Mutating a minibinder against bacterial NuoE

The starting design is a 70-residue minibinder with three helices. It lies mainly along its first helix against the target, the bacterial NADH-quinone oxidoreductase subunit NuoE (possibly just one domain of it).

Target sequence: MDIETINRILEKFPDEPGNLMGILHEVQNHFRYLPEEELRYISKKRGVPITQIYSIATFYNRFSLKPKGKHLICVCMGTGCHVKGADKVLEEIERELDIGVGETTDDLRFTLEEVGCLGACSLAPAVCIDEEIHGPVGPKEVGKLLEKYQ

Starting binder: GLSFEEEMFALMQRLDIMLDAFDKGDMKKFEKLREEFYKNGVRIYKRHASEKELEEFIRRFEKLMKNLLN

Backbone model:
Amino acid sequence: MDIETINRILEKFPDEPGNLMGILHEVQNHFRYLPEEELRYISKKRGVPITQIYSIATFYNRFSLKPKGKHLICVCMGTGCHVKGADKVLEEIERELDIGVGETTDDLRFTLEEVGCLGACSLAPAVCIDEEIHGPVGPKEVGKLLEKYQ
Amino acid sequence: GLSFEEEMFALMQRLDIMLDAFDKGDMKKFEKLREEFYKNGVRIYKRHASEKELEEFIRRFEKLMKNLLN
């Protein structure tokens, strides 16, 4: 838990109803999600029930309770890409990053997702990182591709 | 006019105040804020969003109220 960062954020906002939104917004911006330990600390410091914090966090679609990586990797799993080995590309990404689909690397660098069709079947196998489409991408090229996204 | 993002941030601040009133047992304040939150949310979504997004907002609001009053 990064208590120093949370205390800096709390100093910006008077202890008044309505300021919890600003606090959560700053936490989301810094951590890229709302970490449980930090939310519990805020709950304790501000005397706000943890259930109230989670009600706000789950209602507002801009907040995330799960970590997101700096870069979003999407592997095209459409029929054209699948026939050309998209599953092997996905497996290599999982191996390189030591994560599964729907997960984020420990250093918060990448989040891995799969999608149906990216609309780039002529580039199969296609991998999209931060809305940049890469293809054809084979398993041997995965490491080099990922190095471009620090 | 305010952007959708600016209006939504303000709306979520009112949700925060509404939930605080509920937690403190101030049911008169809670009911007033609940009515205002719903009316403002519908207005914002009608102005800036699709009918589908408005229906989802209403569904989330109804679920939130059901959970609070349970």
């Amino acid at each position: 838990m990064d208590i120093e960062t949370i205390n800096r954020i709390l100093e910006k906002f008077p202890d008044e109803p309505g300021n919890l939104m600003g606090i959560l917004h700053e936490v989301q911006n810094h951590f890229r999600y709302l970490p449980e330990e930090e939310l519990r600390y805020i709950s304790k410091k501000r005397g706000v029930p943890i259930t109230q914090i989670y009600s706000i966090a789950t209602f507002y679609n801009r907040f995330s309770l799960k970590p997101k990586g700096k870069h979003l990797i999407c592997v095209c799993m459409g029929t054209g890409c699948h026939v050309k080995g998209a599953d092997k590309v996905l497996e290599e990404i999982e191996r390189e990053l030591d994560i599964g689909v729907g997960e984020t690397t420990d250093d918060l660098r990448f989040t891995l997702e799969e999608v149906g069709c990216l609309g780039a079947c002529s580039l199969a196998p296609a991998v999209c990182i931060d809305e940049e489409i890469h293809g054809p991408v084979g398993p041997k090229e995965v490491g080099k591709l990922l190095e471009k996204y620090q | 006019g305010l952007s959708f993002e600016e209006e939504m941030f303000a709306l979520m601040q009112r949700l925060d105040i509404m939930l605080d009133a509920f937690d403190k047992g101030d049911m008169k304040k809670f009911e007033k804020l609940r009515e205002e939150f719903y009316k403002n949310g519908v207005r914002i979504y009608k102005r800036h969003a699709s009918e589908k997004e408005l229906e989802e907002f209403i569904r989330r609001f109804e679920k939130l109220m059901k959970n609070l009053l349970n």

On binder helix 1, F9, M12, L15 and L19 cover a largely hydrophobic surface that includes target M21, I56, F59 and Y60. Among them sits binder D16, hydrogen bonding to target Q52 and to the backbone of target G18 and L20. Binder E5 forms a salt bridge with target R62, while the other two helices close around target F59.

Nothing here is measured in a lab: every structure and every effect comes from computational prediction. Each variant is made from, and compared with, the best design so far, called the parent sequence. All mutations are in the binder.

1. D23->N, E35->D and H48->F come together. D23 on helix 1 rests against target P49, while the other two, on helix 2, have no lasting contact with the target. Predicted affinity increases, and this variant becomes the parent sequence. N23 trades the proline contact for a hydrogen bond to target Q52. That bond is a plausible source of the gain, though the three mutations are not separated.

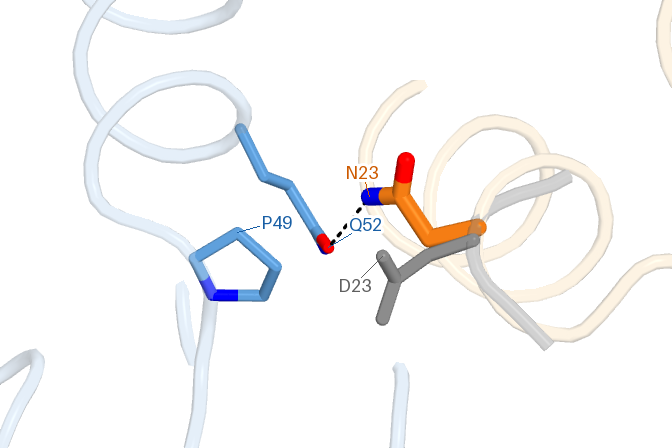
D23->N beside target P49 and Q52, with the old side chain in gray, the new one in orange and target residues in blue. Dashes in these pictures mark polar contacts in a single prediction; the text goes by what most predictions agree on, which may be fewer bonds.

2. F9->Y adds a hydroxyl to the ring lying on target M21 and H25, and F37->I replaces a helix 2 ring that touches target F59. Predicted affinity decreases, so neither is kept. Y9 holds its contacts and adds target G22, but I37 no longer reaches target F59, which binder F61 now touches. Binder L15 also loses target I56, and binder D16 its bond to the backbone of target M21. Either mutation could be unsettling the fit.

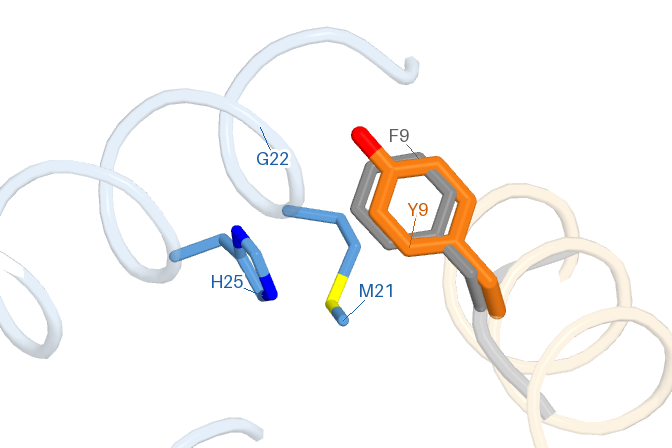
F9->Y with target M21, G22 and H25.

3. D16->E lengthens an acidic side chain by one carbon. In the parent sequence, D16 hydrogen bonds to target Q52 and the backbone of target G18, N19, L20 and M21, and also touches target I56. The result is a decrease in predicted affinity, and D16 stays. E16 keeps three of the backbone partners but loses its bonds to target M21 and Q52, while binder Q13 gains one to target G18. With the charge unchanged, the extra length is the likely problem.

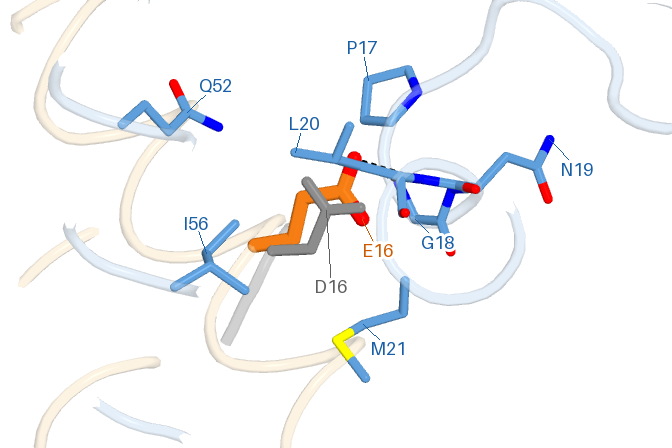
D16->E among target P17 through M21, Q52 and I56.

4. D20->F puts an aromatic ring on helix 1 where aspartate touches target P17. Predicted affinity falls, and the parent sequence stands. F20 still meets that proline and finds no new partner. The contacts do not explain the loss, although a bulky group may fit poorly beside this target loop.

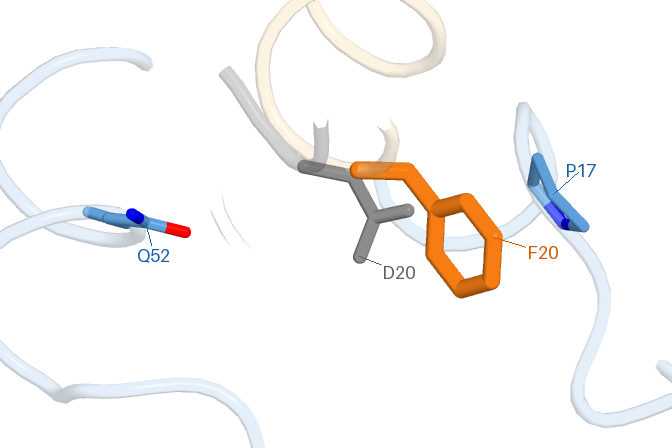
D20->F near target P17 and Q52.

5. L64->A trims a helix 3 side chain that leans on target F59. This lowers predicted affinity, so the leucine is retained. A64 makes no stable contact, and binder L19 loses touch with target I56. The leucine probably helps support the hydrophobic packing in this area.

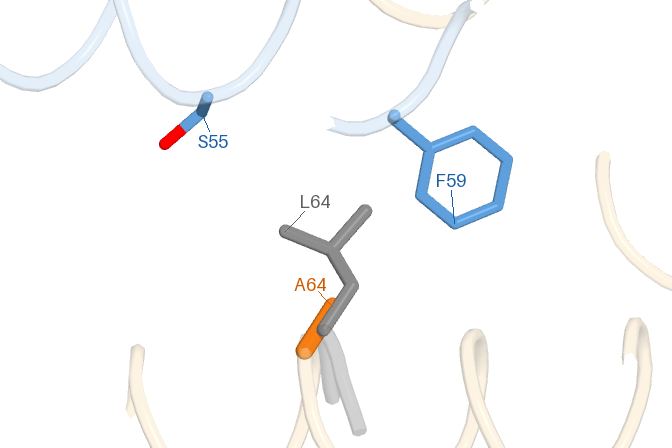
L64->A with target S55 and F59.

6. L19->M and N23->T alter neighboring turns of helix 1, where L19 lies against target Q52 and I56 and N23 hydrogen bonds to that glutamine. Predicted affinity decreases, and both are dropped. T23 preserves the bond and touches target P49, but M19 lacks the contact with target I56, and binder D16 loses a bond to target Q52. Those losses may explain the result, though neither mutation can be singled out.

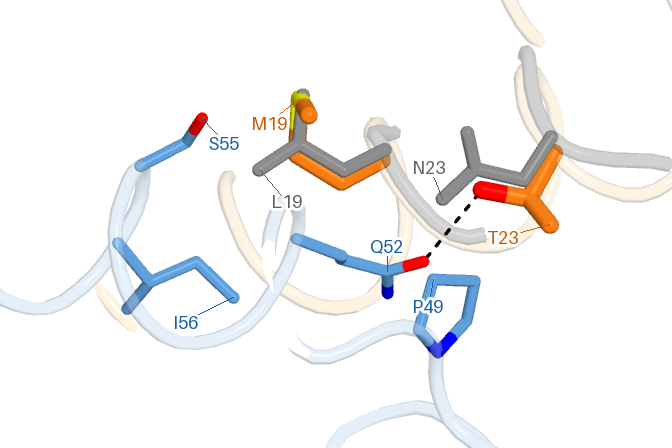
L19->M and N23->T with target P49, Q52, S55 and I56.

7. D16->W replaces the aspartate that bonds to the target backbone, and F37->M replaces a ring against target F59. Predicted affinity decreases sharply, leaving the parent sequence in place. The binder can no longer be positioned reliably, so its new contacts cannot be read. Tryptophan seems ill suited to a tight polar site, but the methionine may contribute too.

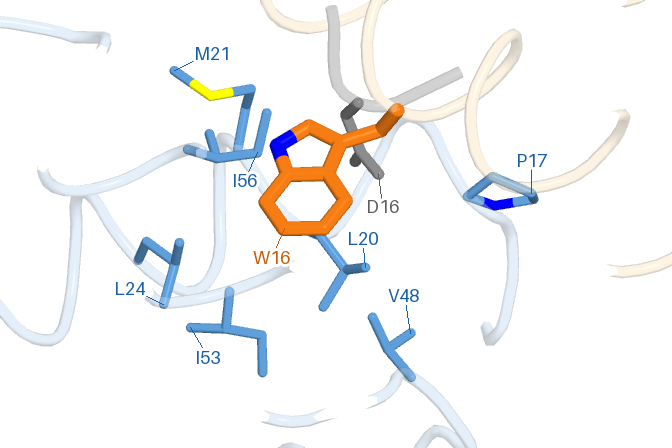
D16->W with target residues including P17, L20, M21 and I56.

8. D16->M, I17->M and D20->L change a cluster facing one target loop. D16 supplies the backbone bonds, I17 touches target P17 and G18, and D20 touches target P17. There is a large decrease in predicted affinity, and none is carried forward. The prediction gives no trustworthy binding arrangement. Methionine cannot reproduce the aspartate's hydrogen bonds, which is one possible cause among three simultaneous changes.

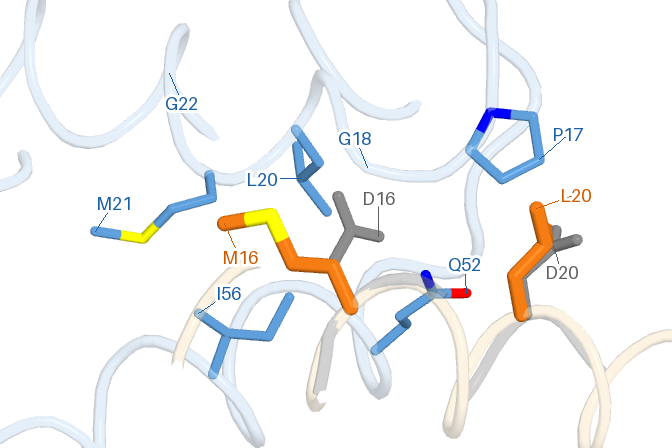
D16->M and D20->L, with the variant overlaid on the parent's pose, near target P17, G18, L20, M21, Q52 and I56.

9. L15->M changes a helix 1 residue resting on target I56 and F59, and Y45->H changes a helix 2 residue with no regular target partner. Predicted affinity increases, and both enter the parent sequence. M15 keeps the leucine's contacts and also reaches target S55, while H45 stays off the interface. Binder M12 gains contact with target I56 as binder M8 eases away from target Y60. The longer, flexible methionine may follow this surface better, although an indirect effect of H45 is possible.

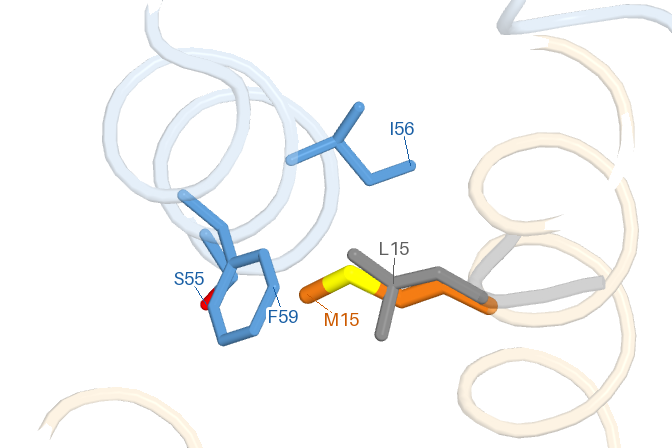
L15->M against target S55, I56 and F59.

10. A10->L and Q13->E both lie on helix 1, where A10 has no consistent target contact and Q13 touches target M21. Predicted affinity is essentially unchanged, and the parent sequence is kept. L10 finds no partner, and E13 touches the same methionine. These positions appear to have some tolerance for added bulk and charge, respectively.

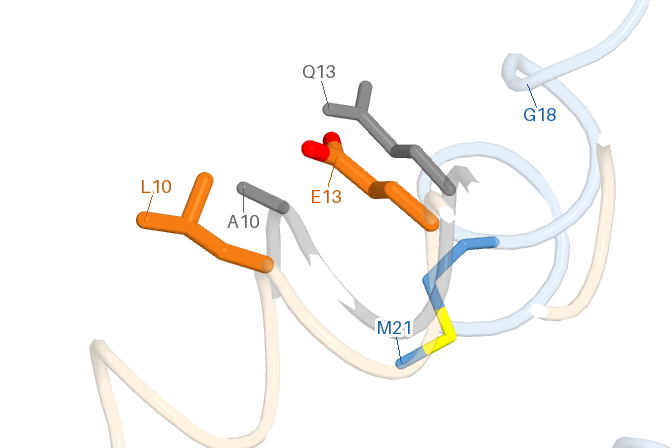
Q13->E and A10->L with target G18 and M21.

11. D20->E extends the acidic side chain next to target P17. Predicted affinity goes down, and the mutation is discarded. E20 makes the same contact, so no lost interaction accounts for this. Together with the phenylalanine result, it suggests that larger side chains are unwelcome here.

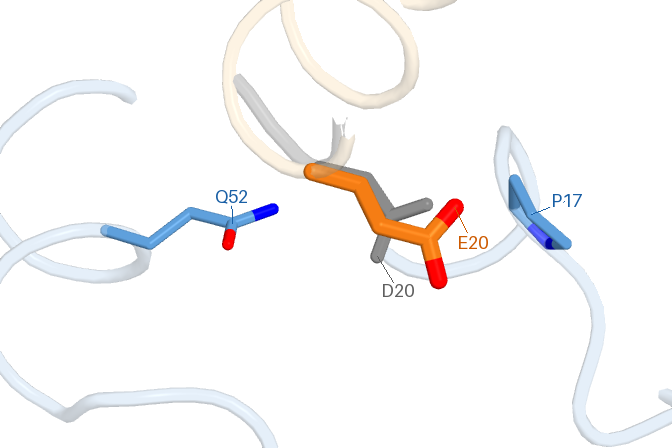
D20->E near target P17 and Q52.

12. D16->N puts a neutral amide of similar size in place of the carboxylate, which now bonds to target Q52 and the backbone of target G18, N19 and L20. Predicted affinity drops steeply, and aspartate remains. N16 still bonds to target Q52 but loses all three backbone partners, and binder I17 comes off target P17. Backbone NH groups donate hydrogen bonds, so this site probably needs the two accepting oxygens and negative charge of a carboxylate. That would also explain why glutamate costs less than asparagine.

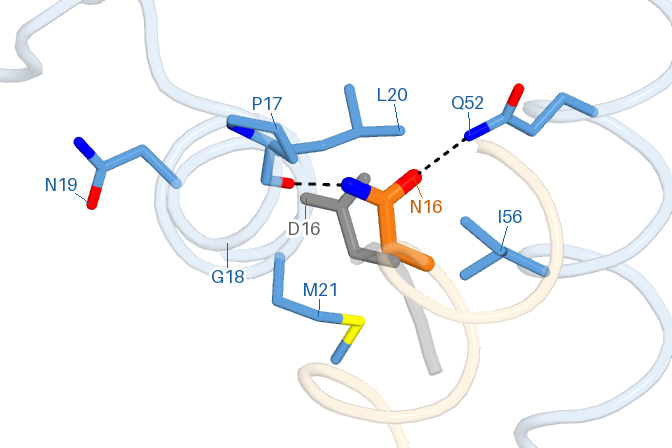
D16->N among target P17 through M21, Q52 and I56.

13. D20->T places a short, branched side chain with a hydroxyl where aspartate meets target P17. Predicted affinity increases, and T20 joins the parent sequence. It keeps the proline contact and adds a hydrogen bond to target Q52. As the only mutation, it earns the credit, probably because it offers a polar group without extra length.

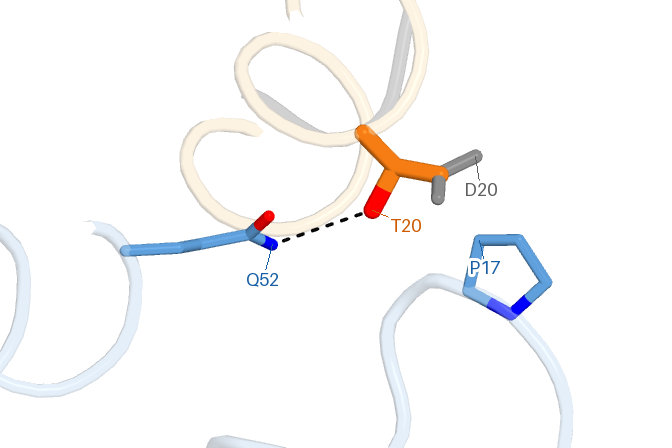
D20->T near target P17 and Q52.

14. M12->V shortens a helix 1 residue that spans target M21, I56, F59 and Y60. A decrease in predicted affinity follows, so methionine stays. V12 reaches only target M21 and Y60. New contacts from binder F9 to target Y60 and binder Q13 to target G18 evidently do not compensate. Covering the whole patch seems to take a long side chain.

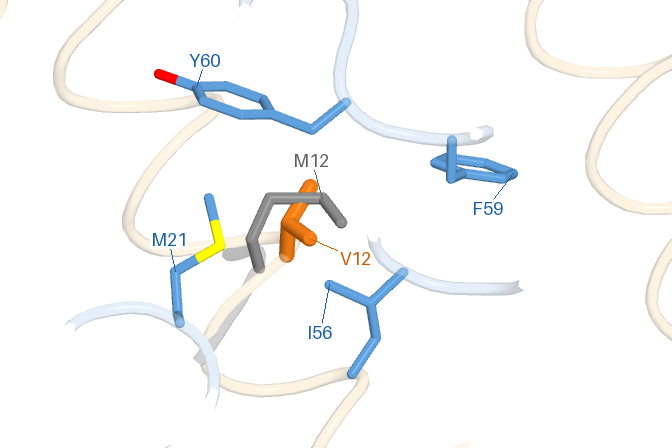
M12->V with target M21, I56, F59 and Y60.

15. D16->H, F37->T and R60->K affect all three helices. D16 holds the target backbone, F37 and R60 lie against target F59, and the arginine also bonds to that residue's backbone. Predicted affinity decreases greatly, and the variant is set aside. No dependable placement of the binder emerges. Losing the carboxylate could be enough, judging by D16->N, but the other mutations may add to the damage.

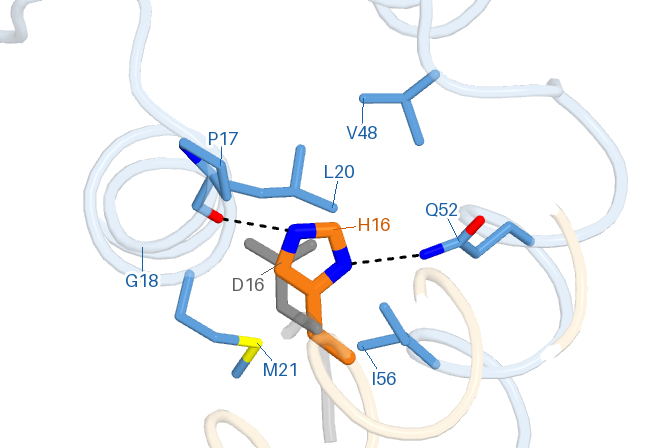
D16->H with target residues including G18, L20, M21, Q52 and I56.

16. M8->Q on helix 1 and F61->E on helix 3 make two hydrophobic residues polar. M8 only grazes target Y60, as F61 does target F59. Predicted affinity holds about level, and neither is adopted. Q8 brushes target Y60 and N61, and E61 remains at the fringe of target F59. Such marginal contacts probably contribute little.

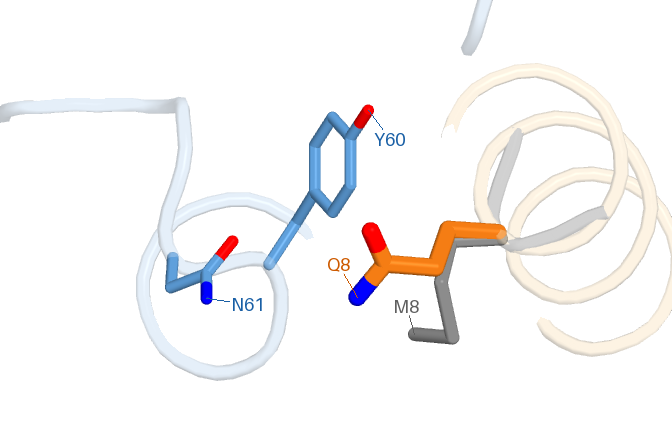
M8->Q beside target Y60 and N61.

17. F9->D exchanges the ring on target M21 and H25 for a small charged group. Predicted affinity falls a long way, and phenylalanine is retained. D9 has no stable partner, the binder shifts on the target, and binder Q13 loses target M21. The ring likely both covers nonpolar surface and helps seat helix 1.

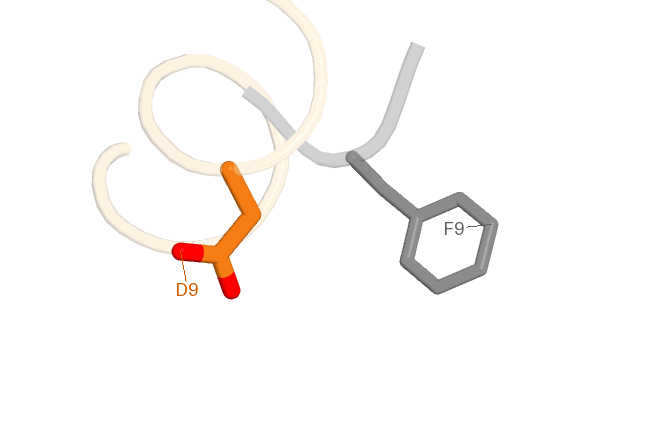
F9->D, with the parent binder overlaid on the variant's pose and no target residues drawn.

18. F9->Y and R60->Y introduce two tyrosines. F9 sits on target M21 and H25, while R60 touches target F59 and bonds to its backbone. The pair brings a large decrease in predicted affinity and is not kept. The binder's position is too uncertain to assign contacts. Loss of the arginine's bond may matter, but F9->Y also appears in variant 2, which loses ground, and neither mutation is tested alone.

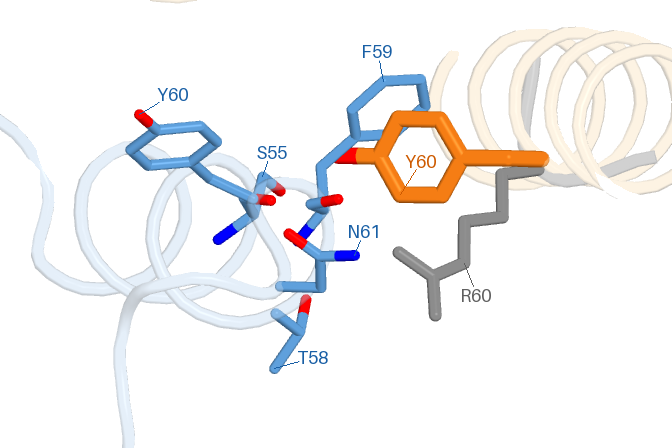
Binder R60->Y, with the variant overlaid on the parent's pose, near target S55, T58, F59, Y60 and N61.

19. M8->Y changes the residue skimming target Y60, and T20->L changes the one that touches target P17 and bonds to target Q52. Predicted affinity decreases strongly, and the parent sequence stands. Y8 settles against target Y60, as does binder F9, but the new leucine keeps only the proline contact. Binder M12, M15 and D16 also lose their links to target I56, S55 and N19, respectively. A larger residue at binder position 20 may displace the helix, in line with earlier variants there, though Y8 could share the blame.

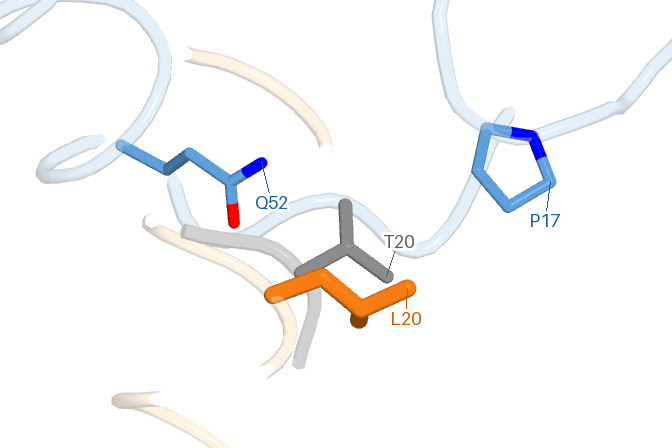
T20->L near target P17 and Q52.

The best design overall is variant 13, which carries L15->M, D20->T, D23->N, E35->D, Y45->H and H48->F. Its predicted affinity is far higher than that of the starting design, and its interface is modelled with confidence.

Final binder: GLSFEEEMFALMQRMDIMLTAFNKGDMKKFEKLRDEFYKNGVRIHKRFASEKELEEFIRRFEKLMKNLLN

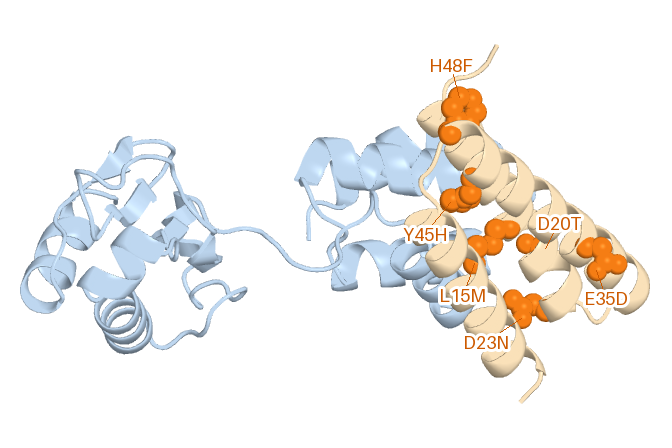
The whole final complex, with the target in pale blue, the binder in pale orange and side chains that differ from the start as orange spheres.

The predictions favor, most clearly, an aspartate at binder position 16, bonding to target Q52 and the backbone of target G18, N19 and L20. Both charge and length appear to matter, since even glutamate and asparagine lower predicted affinity. Nearby, they favor compact polar side chains that also bond to target Q52: threonine at binder position 20 and, less certainly, asparagine at 23.

Along the rest of helix 1, the favored binder has phenylalanine at 9 against target M21 and H25, and long, flexible hydrophobic side chains over target I56 and F59. That means methionine at 12 and probably at 15. Binder L64 is worth keeping although it has no steady contact in the final model. So are binder L19, F37 and R60, though the evidence for them comes only from combined mutations. Binder positions 8, 10, 13 and 61 seem more tolerant, at least of the paired changes in variants 10 and 16.

The changes to avoid, by these predictions, are replacing binder D16, putting a small charged residue at 9, shortening the side chain at 12 or 64, and placing a long or bulky one at 20.